Antibody design against the ribosomal processing cysteine protease Prp of Dethiosulfovibrio

Target sequence (residues cited without a prefix): MTKVVISRRNGLIYALSVEGHSGYAPSGEDIVCAAVTTLVQALHIGLSDVLGNPVDSCVDQENTKIALEWHGISPEVQAIAATICESFRALAETYPENVQLVEVQEDAS

Starting antibody Fv (H: heavy chain, L: light chain, each numbered sequentially): VH: EVQLVESGGGLVQPGGSLRLSCATSGYDFDDSSIHWVRQAPGKGLEWVASIYPDDGTTNYNQRFKGRFTISLDKSKRTAYLQMNSLRAEDTAVYYCASLQPFNIDYWGQGTLVTVSS VL: DIQMTQSPSSLSASVGDRVTITCRASQSLGFIDQIGFHWYQQKPGKAPKVLISYVRFKESGVPSRFSGSGSGTDFTLTISSLQPEDFATYYCQHIGDGRWTFGQGTKVEIK

The predicted pose of the binder on its target:
């Protein structure tokens, strides 16, 4: 099961992580893992290359995890982040035994 | 902790055979593929073969033309590289590596194979 | 099969220099194929270690002076200010269809 975590603060999406094995097929033949990694790459490209909005990224080998974090609050940043979030939601609906989407709200009023 | 430990290297005569072992621990053996990569002294990295423990699928670098065979023993969490008809140009350090999800990999320390008269 | 052609094969540089290493794929790597594109650093007597994943994602603990870029057939590793620990051999790699392909390597030596 690959766990996709989308983090929000003050209504804004500011972080995404993916962690764990999908269990769909062995590494290198796993189309679910390929789709997850591609969406993570698209998020990074959209924020960093297209918008010029810096992204802190990390591949955590010990935990089989990729994590991205950013600070931009513009509508363009949020549109890219929301597009990727909805894409992961669709992936989780298609492969519910292999992908789990978790949304986290860090701020309480 | 993920570990890969190669063994079975040594000195062998041209035309001889040798079997390398890659003992693995610290991860789910069935959820990854195992690769052999070699490096001749002073040369670059050369991919040799891969095996998927889940379904047994293998891939080979055609340069070795069936002289090398990759296999595994799931009960021992170990992969093997059988090398036959060895030549002097097969002298190299042989690494095993595990390919995990998201194309994250772990490498062993390598084992030296020397093919010499 | 995809072949990776790396250049230069070696270079001599001083601490503080900007270093650029290039890797050319024999055919265009589409957006999905780029998830298999990595840069490795190898020091003498040690196994290679992934430095940058997916063209541009730095591995945990990799200094900010390292960066990767590129698309299509042309990919670049840049070290903005070379440090003593960066003298090593660098390889590009592509993972696809159950196979690994490495560039020939670029040895970075102290001048």
């Amino acid at each position: 099961m690959t766990k996709v975590v989308i983090s929000r603060r003050n209504g804004l999406i500011y972080a995404l992580s993916v962690e764990g094995h999908s269990g769909y097929a062995p590494s290198g033949e796993d189309i679910v893992c390929a789709a997850v990694t591609t969406l993570v790459q698209a998020l990074h490209i959209g924020l960093s290359d297209v918008l010029g909005n810096p992204v802190d990224s990390c591949v955590d080998q010990e935990n089989t995890k990729i994590a991205l974090e950013w600070h931009g609050i513009s509508p363009e940043v949020q549109a890219i982040a929301a597009t990727i979030c909805e894409s992961f939601r669709a992936l989780a609906e298609t492969y519910p035994e292999n992908v789990q989407l978790v949304e986290v709200q860090e701020d309480a009023s | 902790e993920v570990q890969l430990v190669e063994s079975g290297g040594g000195l062998v005569q041209p035309g001889g055979s040798l079997r390398l072992s890659c003992a693995t621990s610290g991860y789910d053996f069935d959820d990854s593929s195992i690769h052999w990569v070699r490096q001749a002294p002073g040369k670059g990295l050369e991919w040799v073969a891969s095996i998927y423990p889940d379904d047994g699928t293998t891939n080979y670098n055609q340069r070795f033309k069936g002289r090398f065979t990759i296999s595994l023993d799931k009960s021992k969490r170990t992969a093997y590289l059988q090398m036959n008809s060895l030549r002097a140009e097969d002298t190299a350090v042989y690494y095993c590596a595990s390919l995990q999800p998201f194309n994250i990999d772990y490498w062993g320390q390598g084992t030296l194979v020397t093919v010499s008269s | 099969d995809i072949q990776m052609t790396q250049s230069p094969s070696s270079l001599s540089a001083s601490v503080g220099d900007r270093v650029t290493i290039t890797c050319r794929a024999s055919q265009s790597l589409g957006f999905i194929d780029q998830i298999g594109f990595h840069w490795y650093q190898q020091k003498p007597g040690k196994a290679p270690k992934v430095l940058i994943s997916y063209v541009r994602f730095k591995e945990s603990g990799v200094p900010s002076r390292f960066s990767g870029s590129g698309s299509g057939t042309d990919f670049t590793l840049t070290i903005s200010s070379l440090q003593p620990e960066d003298f090593a051999t660098y390889y590009c790699q592509h993972i696809g269809d159950g196979r690994w392909t490495f560039g020939q390597g670029t040895k970075v030596e102290i001048k």

All structures and effects described here come from computation, and none was measured in an experiment.

Trial 1. H:Thr57 is mutated to Lys in CDR-H2, with H:Gln100 to His and H:Phe102 to Leu in CDR-H3. The starting antibody cannot be placed reliably on the target, so these residues have no known partners. The modelled interface deteriorates, and the starting design remains the parent sequence. The mutant's placement is also uncertain, leaving no contacts to explain the result.

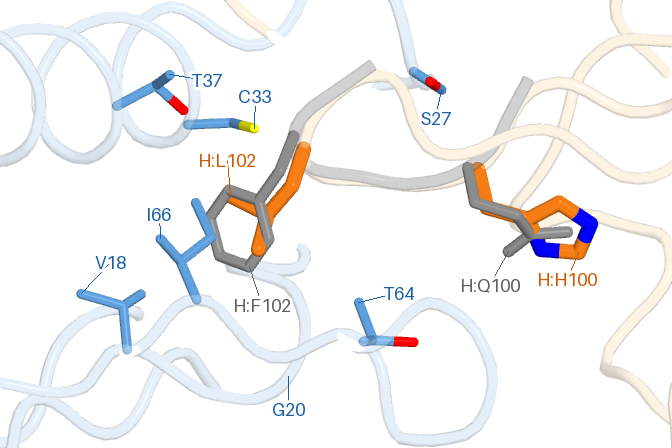
H:Phe102 to Leu and H:Gln100 to His, with old side chains in gray, new ones in orange, and target residues including Val18, Cys33 and Ile66 in blue. The close-ups each come from a single predicted structure, whose polar contacts are dashed; the discussion ignores those that don't recur across predictions.

Trial 2. H:Tyr52 to Asp in CDR-H2 is paired with L:Ile35 to Gly in CDR-L1, again at positions without assignable contacts. The modelled interface improves, and both mutations enter the parent sequence. A credible complex now emerges, in which H:Asp52 grazes target Pro26 and Ser27 and the L:Gly35 backbone hydrogen-bonds to Gln41. Smaller side chains may let the loops approach, though either mutation could be responsible.

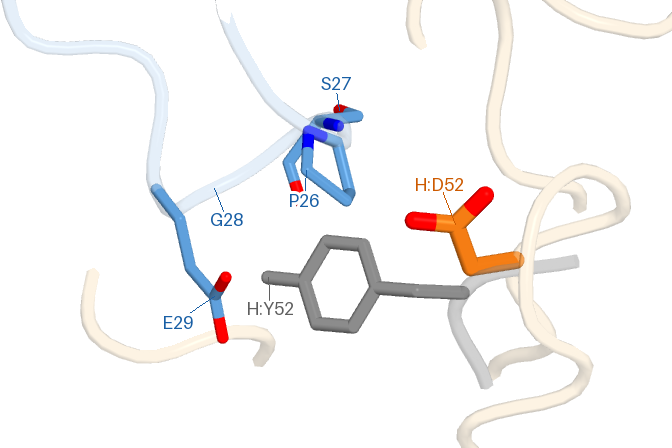
H:Tyr52 to Asp, with target Pro26, Ser27 and Glu29.

Trial 3. The mutations are H:Phe102 to Met and, in CDR-L2, L:Phe57 to Gly. The heavy-chain ring lies against target Val18, Glu19, Cys33, Val36, Thr64 and Ile66, and the light-chain ring against Val40, Gln41, His44, Ser57, Ile66 and Leu68. The modelled interface deteriorates sharply, and the pair is discarded. No dependable binding mode remains. Both rings cover largely nonpolar surface, which flexible methionine may fill less well and glycine cannot fill, but their separate contributions are unknown.

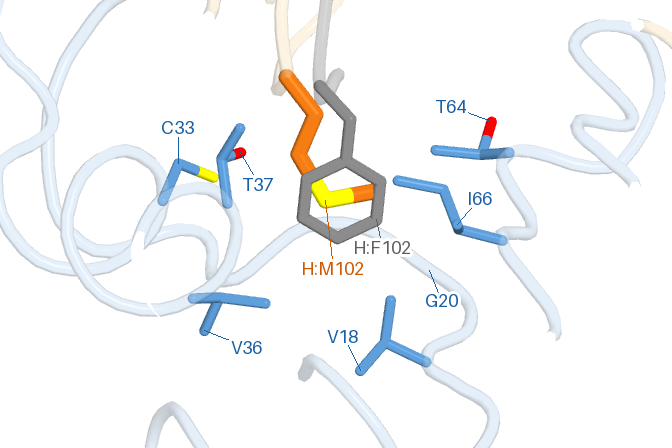
H:Phe102 to Met, with target Val18, Cys33, Val36 and Ile66.

Trial 4. L:Tyr54, which rests on target Thr37, Gln41 and Ile66 from CDR-L2, is mutated to Ser. The modelled interface deteriorates, so tyrosine stays. The antibody's position becomes uncertain, probably because serine keeps a hydroxyl but lacks the broad ring that spans the target's helix and strand.

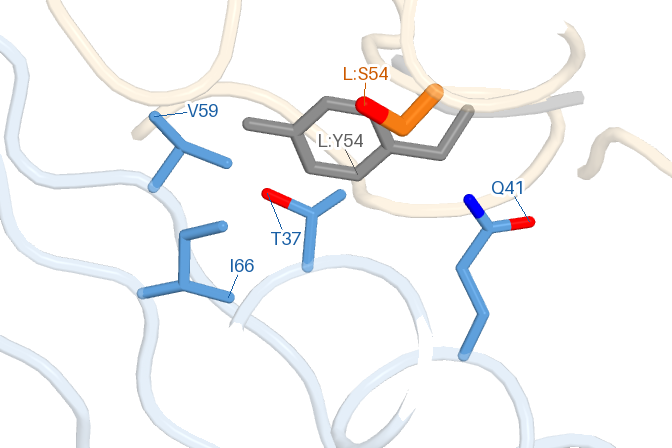
L:Tyr54 to Ser, with target Thr37, Gln41 and Ile66.

Trial 5. H:Pro101 to Tyr replaces a CDR-H3 residue touching target His21 and Thr64. The modelled interface is essentially unchanged, and proline is retained. Tyrosine reaches Gly20, His21 and Cys33 and hydrogen-bonds to Ser22 and Asp30, while L:Lys58 and L:Ser60 gain backbone bonds to Val59. Loss of the hydrogen bond from H:Asp31 to His21, and of proline's rigidity, may offset these gains.

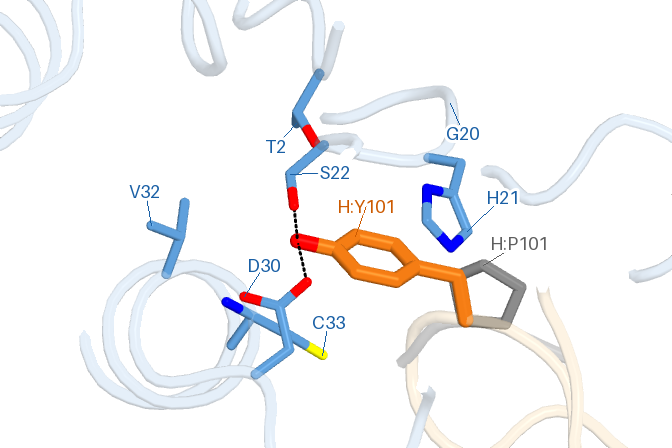
H:Pro101 to Tyr, with target His21, Ser22, Asp30 and Cys33.

Trial 6. H:Asp54 to Met in CDR-H2 accompanies H:Tyr106 to Trp in CDR-H3. The aspartate only brushes target Pro26, and the tyrosine leans on Gln61. Little changes in the modelled interface, and neither mutation is kept. Methionine now packs against Pro26 and tryptophan extends to Glu62, but these contacts may be too exposed to add much.

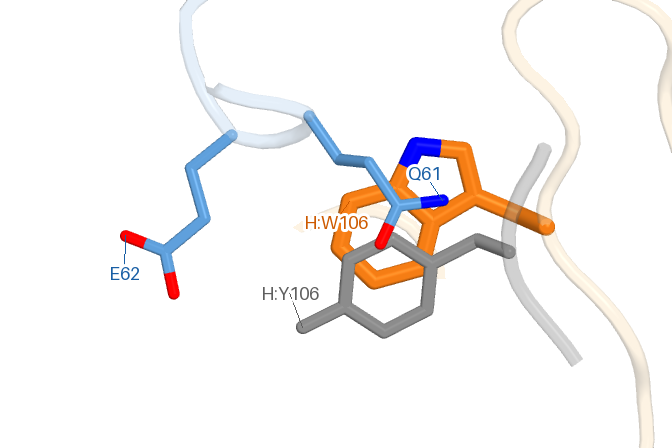
H:Tyr106 to Trp, with target Gln61 and Glu62.

Trial 7. H:Asp52, at the fringe of target Pro26 and Ser27, is mutated to Asn, and L:Phe57, in its site between Val40, His44 and Leu68, to Tyr. The modelled interface deteriorates, and the parent sequence stands. The complex is no longer well defined, so the cost cannot be traced to either the lost charge or the added hydroxyl.

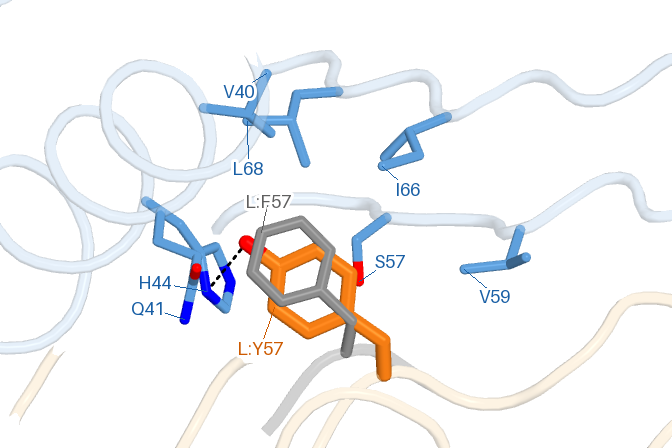
L:Phe57 to Tyr, with target Val40, His44 and Leu68.

Trial 8. This trial combines H:Asp105 to Tyr, L:Tyr54 to Arg and L:Phe57 to Trp. The CDR-H3 aspartate makes a backbone hydrogen bond to target Gln61, while the two light-chain rings both contact Gln41 and Ile66. A large deterioration of the modelled interface follows, and all three are dropped. No reliable placement is found. A charge and a bulkier ring beside Ile66 could disrupt packing, although H:Tyr105 may also contribute.

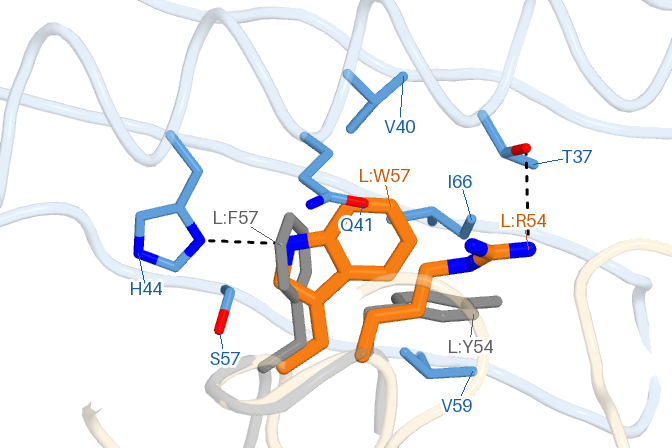
L:Phe57 to Trp and L:Tyr54 to Arg, with target Thr37, Gln41, His44 and Ile66.

Trial 9. H:Tyr106 to His alters the ring on target Gln61, and L:Phe57 to Tyr alters the one beside Val40 and Leu68. The modelled interface deteriorates severely, and neither is adopted. The binding mode is again unresolved. Since trial 7 shares the light-chain mutation and loses less, the smaller, more polar histidine may account for part of the damage.

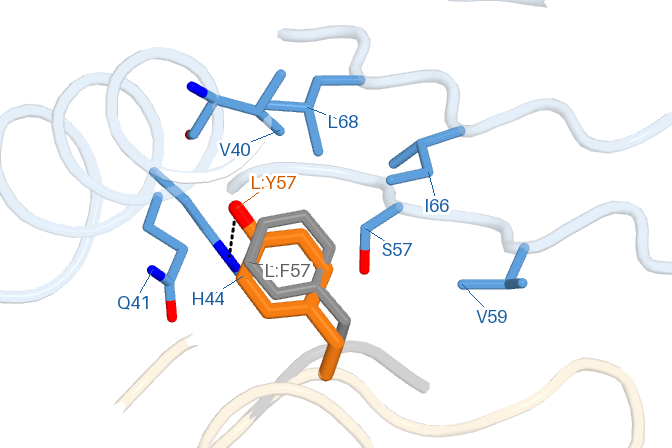
L:Phe57 to Tyr, with target Val40, Ser57 and Leu68.

Trial 10. H:Asp105 is mutated to Ile, and L:Phe31 in CDR-L1 also to Ile. The aspartate bonds to target Gln61 through its backbone, and the phenylalanine covers helix residues Thr38, Gln41, Ala42 and Ile45. The modelled interface improves greatly, making this the parent sequence. H:Ile105 preserves the backbone bond, while L:Ile31 contacts Thr38 and Gln41 and adds a backbone hydrogen bond to the latter. Nearby, L:Lys58 pairs its backbone with Val59, and L:Glu59 meets Gln61. Removing a negative charge near the target's acidic Asp60 and Glu62 may help, as may a closer fit at the helix, but the two effects cannot be separated.

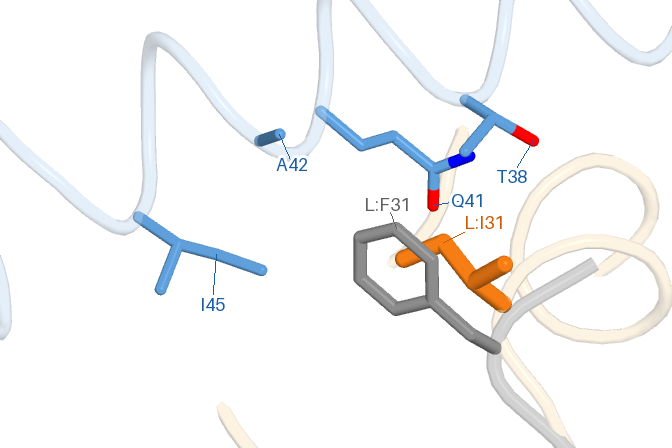
L:Phe31 to Ile, with target Thr38, Gln41, Ala42 and Ile45.

Trial 11. L:Phe57, which contacts target Val40, Gln41, His44, Ser57, Ile66 and Leu68, is mutated to Leu on its own. The modelled interface deteriorates, so phenylalanine remains. Leucine touches only His44 and Ser57. Hydrophobicity alone thus seems insufficient, and the site appears to reward the reach of a six-membered ring.

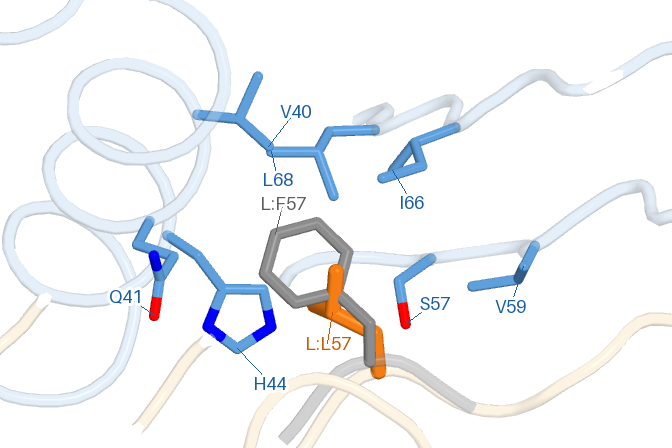
L:Phe57 to Leu, with target Val40, His44, Ile66 and Leu68.

Trial 12. L:Glu59 to Tyr changes a CDR-L2 residue lying against target Val59 and Gln61. Here the modelled interface improves, and tyrosine joins the parent sequence. Its partners are the same, while H:Phe102 gains contact with Glu19 and L:Tyr54 shifts from Val59 to Thr37. A neutral ring probably covers the valine better than a carboxylate does, and it avoids negative charge beside an acidic stretch.

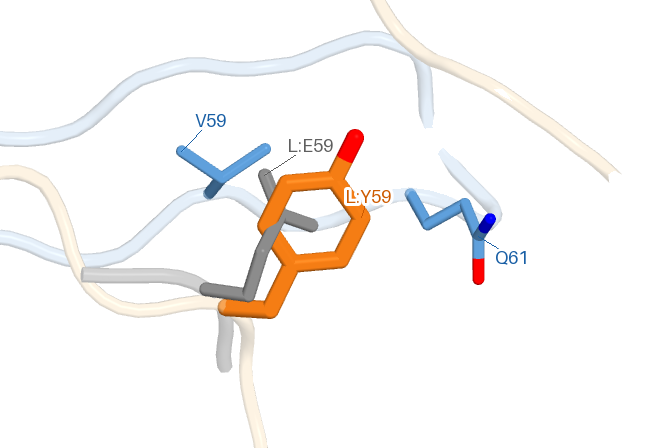
L:Glu59 to Tyr, with target Val59 and Gln61.

Trial 13. H:Ile104 to Arg in CDR-H3 is tested with L:Arg56 to Thr in CDR-L2. The isoleucine sits on target Val59, Gln61 and Thr64, and the arginine lies along His44 and forms a salt bridge with Asp49. The modelled interface deteriorates, and both mutations are rejected. H:Arg104 loses Gln61, and L:Thr56 only skims His44 and Ser57. The broken salt bridge and a charge placed against Val59 are both plausible causes.

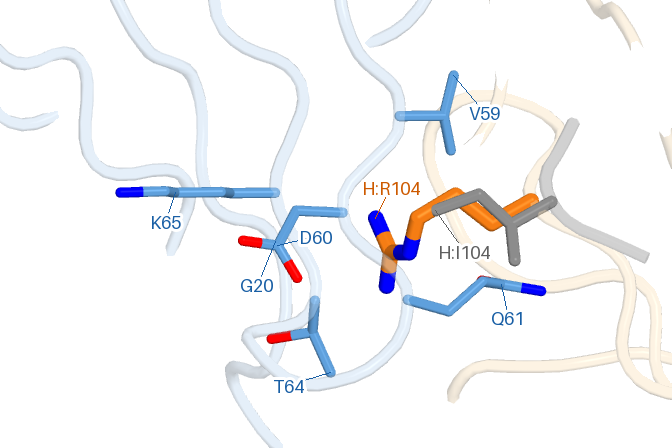
H:Ile104 to Arg, with target Val59, Gln61 and Thr64.

Trial 14. H:Asp55, a CDR-H2 residue close to the like charge of target Glu29, is mutated to Glu. The modelled interface holds steady, and the parent sequence is unaltered. Glutamate also lies near Glu29, so the longer side chain presumably leaves the repulsion intact.

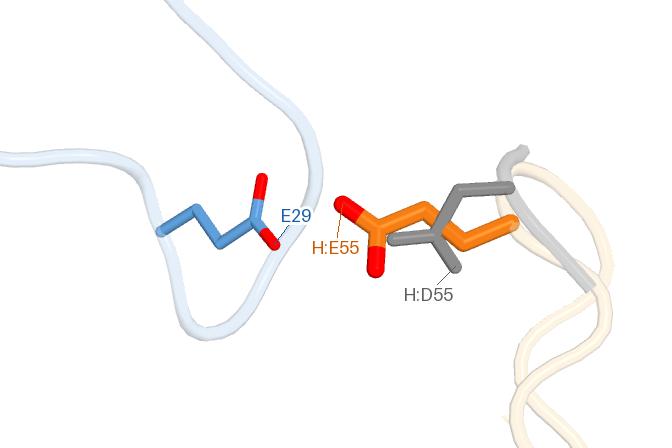
H:Asp55 to Glu, with target Glu29.

Trial 15. L:Tyr54 to Lys revisits the ring on target Thr37, Gln41 and Ile66. The result is a deterioration of the modelled interface, and tyrosine is kept. Lysine reaches the same residues, so contacts alone do not explain the loss. Together with the serine result, this suggests a preference for a broad, uncharged side chain.

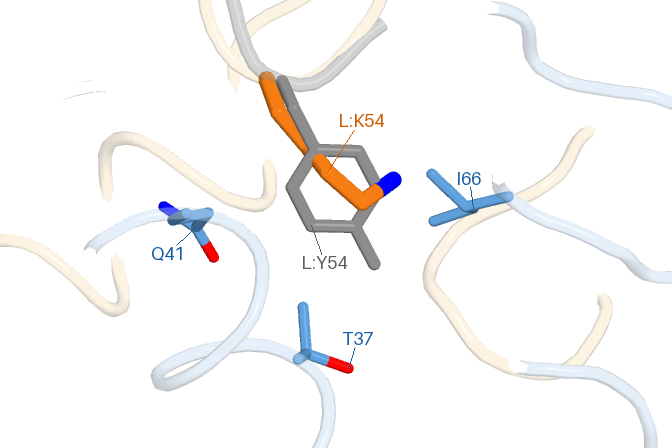
L:Tyr54 to Lys, with target Thr37, Gln41 and Ile66.

Trial 16. L:Gly35 is mutated to Asn and L:Phe57 to Val. The glycine now lies just within reach of target Gln41, and the phenylalanine contacts Val40, His44, Ser57, Ile66 and Leu68. The modelled interface deteriorates, and the pair is set aside. Asparagine hydrogen-bonds to Thr37 and Thr38, but valine touches only Ser57, Cys58 and Val59, and L:Ile31 loses its bond to Gln41. The new polar bonds apparently cannot repay these losses.

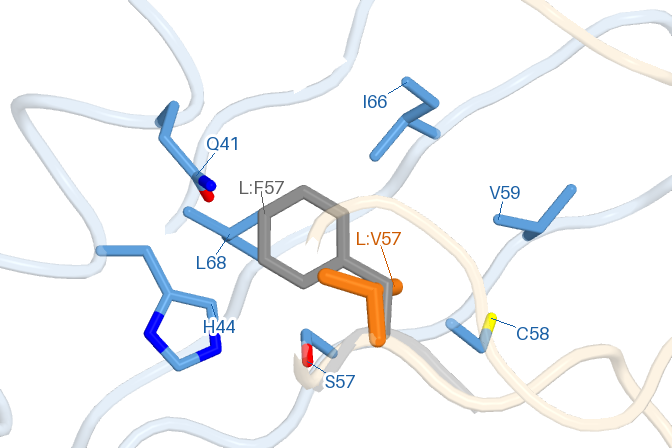
L:Phe57 to Val, with target His44, Ser57, Cys58 and Val59.

Trial 17. L:Gln34 to Leu, at a CDR-L1 position in marginal contact with target Gln41, is combined with L:Phe57 to Tyr in the site lined by Val40 and Leu68. There is no appreciable change in the modelled interface, and neither is carried forward. Leucine remains marginal. Tyrosine keeps His44, Ser57 and Ile66 but loses Val40 and Leu68, while L:Arg56 gains a hydrogen bond to His44. Tyrosine therefore seems tolerable in this background, so its hydroxyl alone may not explain trials 7 and 9.

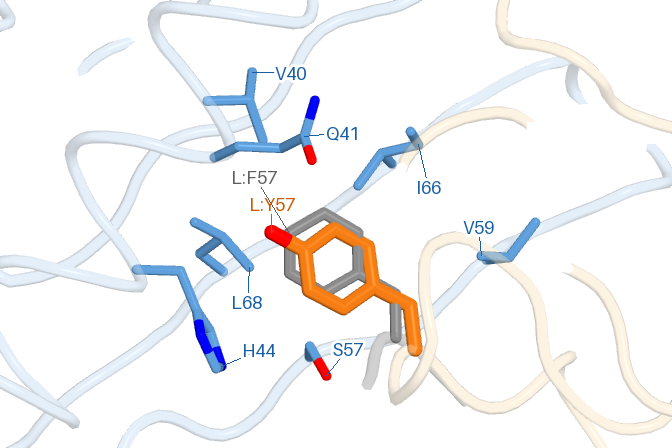
L:Phe57 to Tyr, with target His44, Ser57 and Ile66.

Trial 18. The mutations are H:Asp55 to Arg, H:Ile104 to Leu and, in CDR-L2, L:Ser60 to Ile. The aspartate faces target Glu29, the isoleucine touches Val59, Gln61 and Thr64, and the serine pairs its backbone with Val59. The modelled interface improves, and all three pass into the parent sequence. H:Arg55 forms a salt bridge with Glu29, H:Leu104 retains Gln61 and Thr64, and L:Ile60 keeps the backbone bond while adding contact with Cys58 and Asp60. Turning repulsion into attraction is a likely benefit, as is the extra packing, though no mutation is isolated.

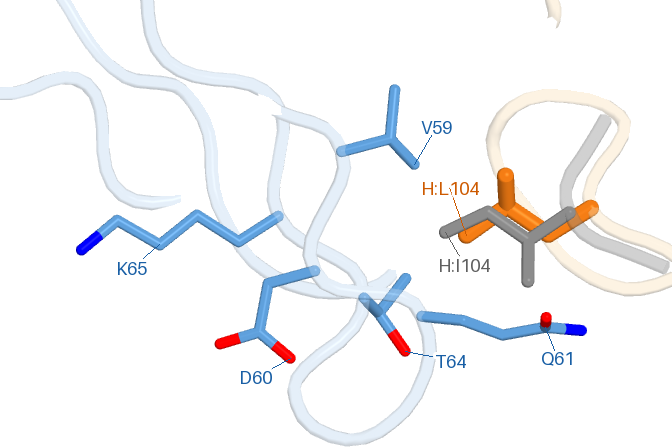
H:Ile104 to Leu, with target Val59, Gln61 and Thr64.

The best design overall carries the mutations of trials 2, 10, 12 and 18, and its modelled interface is well defined and greatly improved over the start.

Final sequence: VH: EVQLVESGGGLVQPGGSLRLSCATSGYDFDDSSIHWVRQAPGKGLEWVASIDPDRGTTNYNQRFKGRFTISLDKSKRTAYLQMNSLRAEDTAVYYCASLQPFNLIYWGQGTLVTVSS VL: DIQMTQSPSSLSASVGDRVTITCRASQSLGIIDQGGFHWYQQKPGKAPKVLISYVRFKYIGVPSRFSGSGSGTDFTLTISSLQPEDFATYYCQHIGDGRWTFGQGTKVEIK

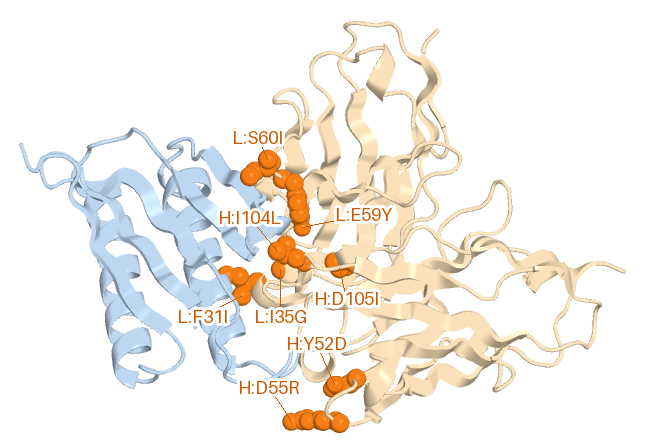
The final complex, with the target in pale blue, the antibody in pale orange and side chains that differ from the start as orange spheres.

For this target, the predictions favor a core of aromatic rings around Ile66. L:Phe57 reaches Val40, His44 and Leu68, and L:Tyr54 covers Thr37 and Gln41. H:Phe102 spans Val18, Cys33 and Val36, although its replacements were only tested alongside other mutations.

Around this core, the models favor uncharged side chains along the target stretch from Cys58 to Thr64. The clearest case is L:Tyr59, with H:Leu104, H:Ile105 and L:Ile60 supported as parts of combinations. The preferred design also has backbone hydrogen bonds from L:Lys58 and L:Ile60 to Val59 and from L:Ile31 to Gln41, a compact L:Gly35, and arginines at H:55 and L:56 opposite Glu29 and Asp49.

The changes to avoid, by these predictions, are a small or charged residue at L:54, an aliphatic residue at L:57, and negative charge at L:59 or, less certainly, at H:55 and H:105. Larger side chains at H:54, H:101 and H:106 add contacts without any predicted gain in binding.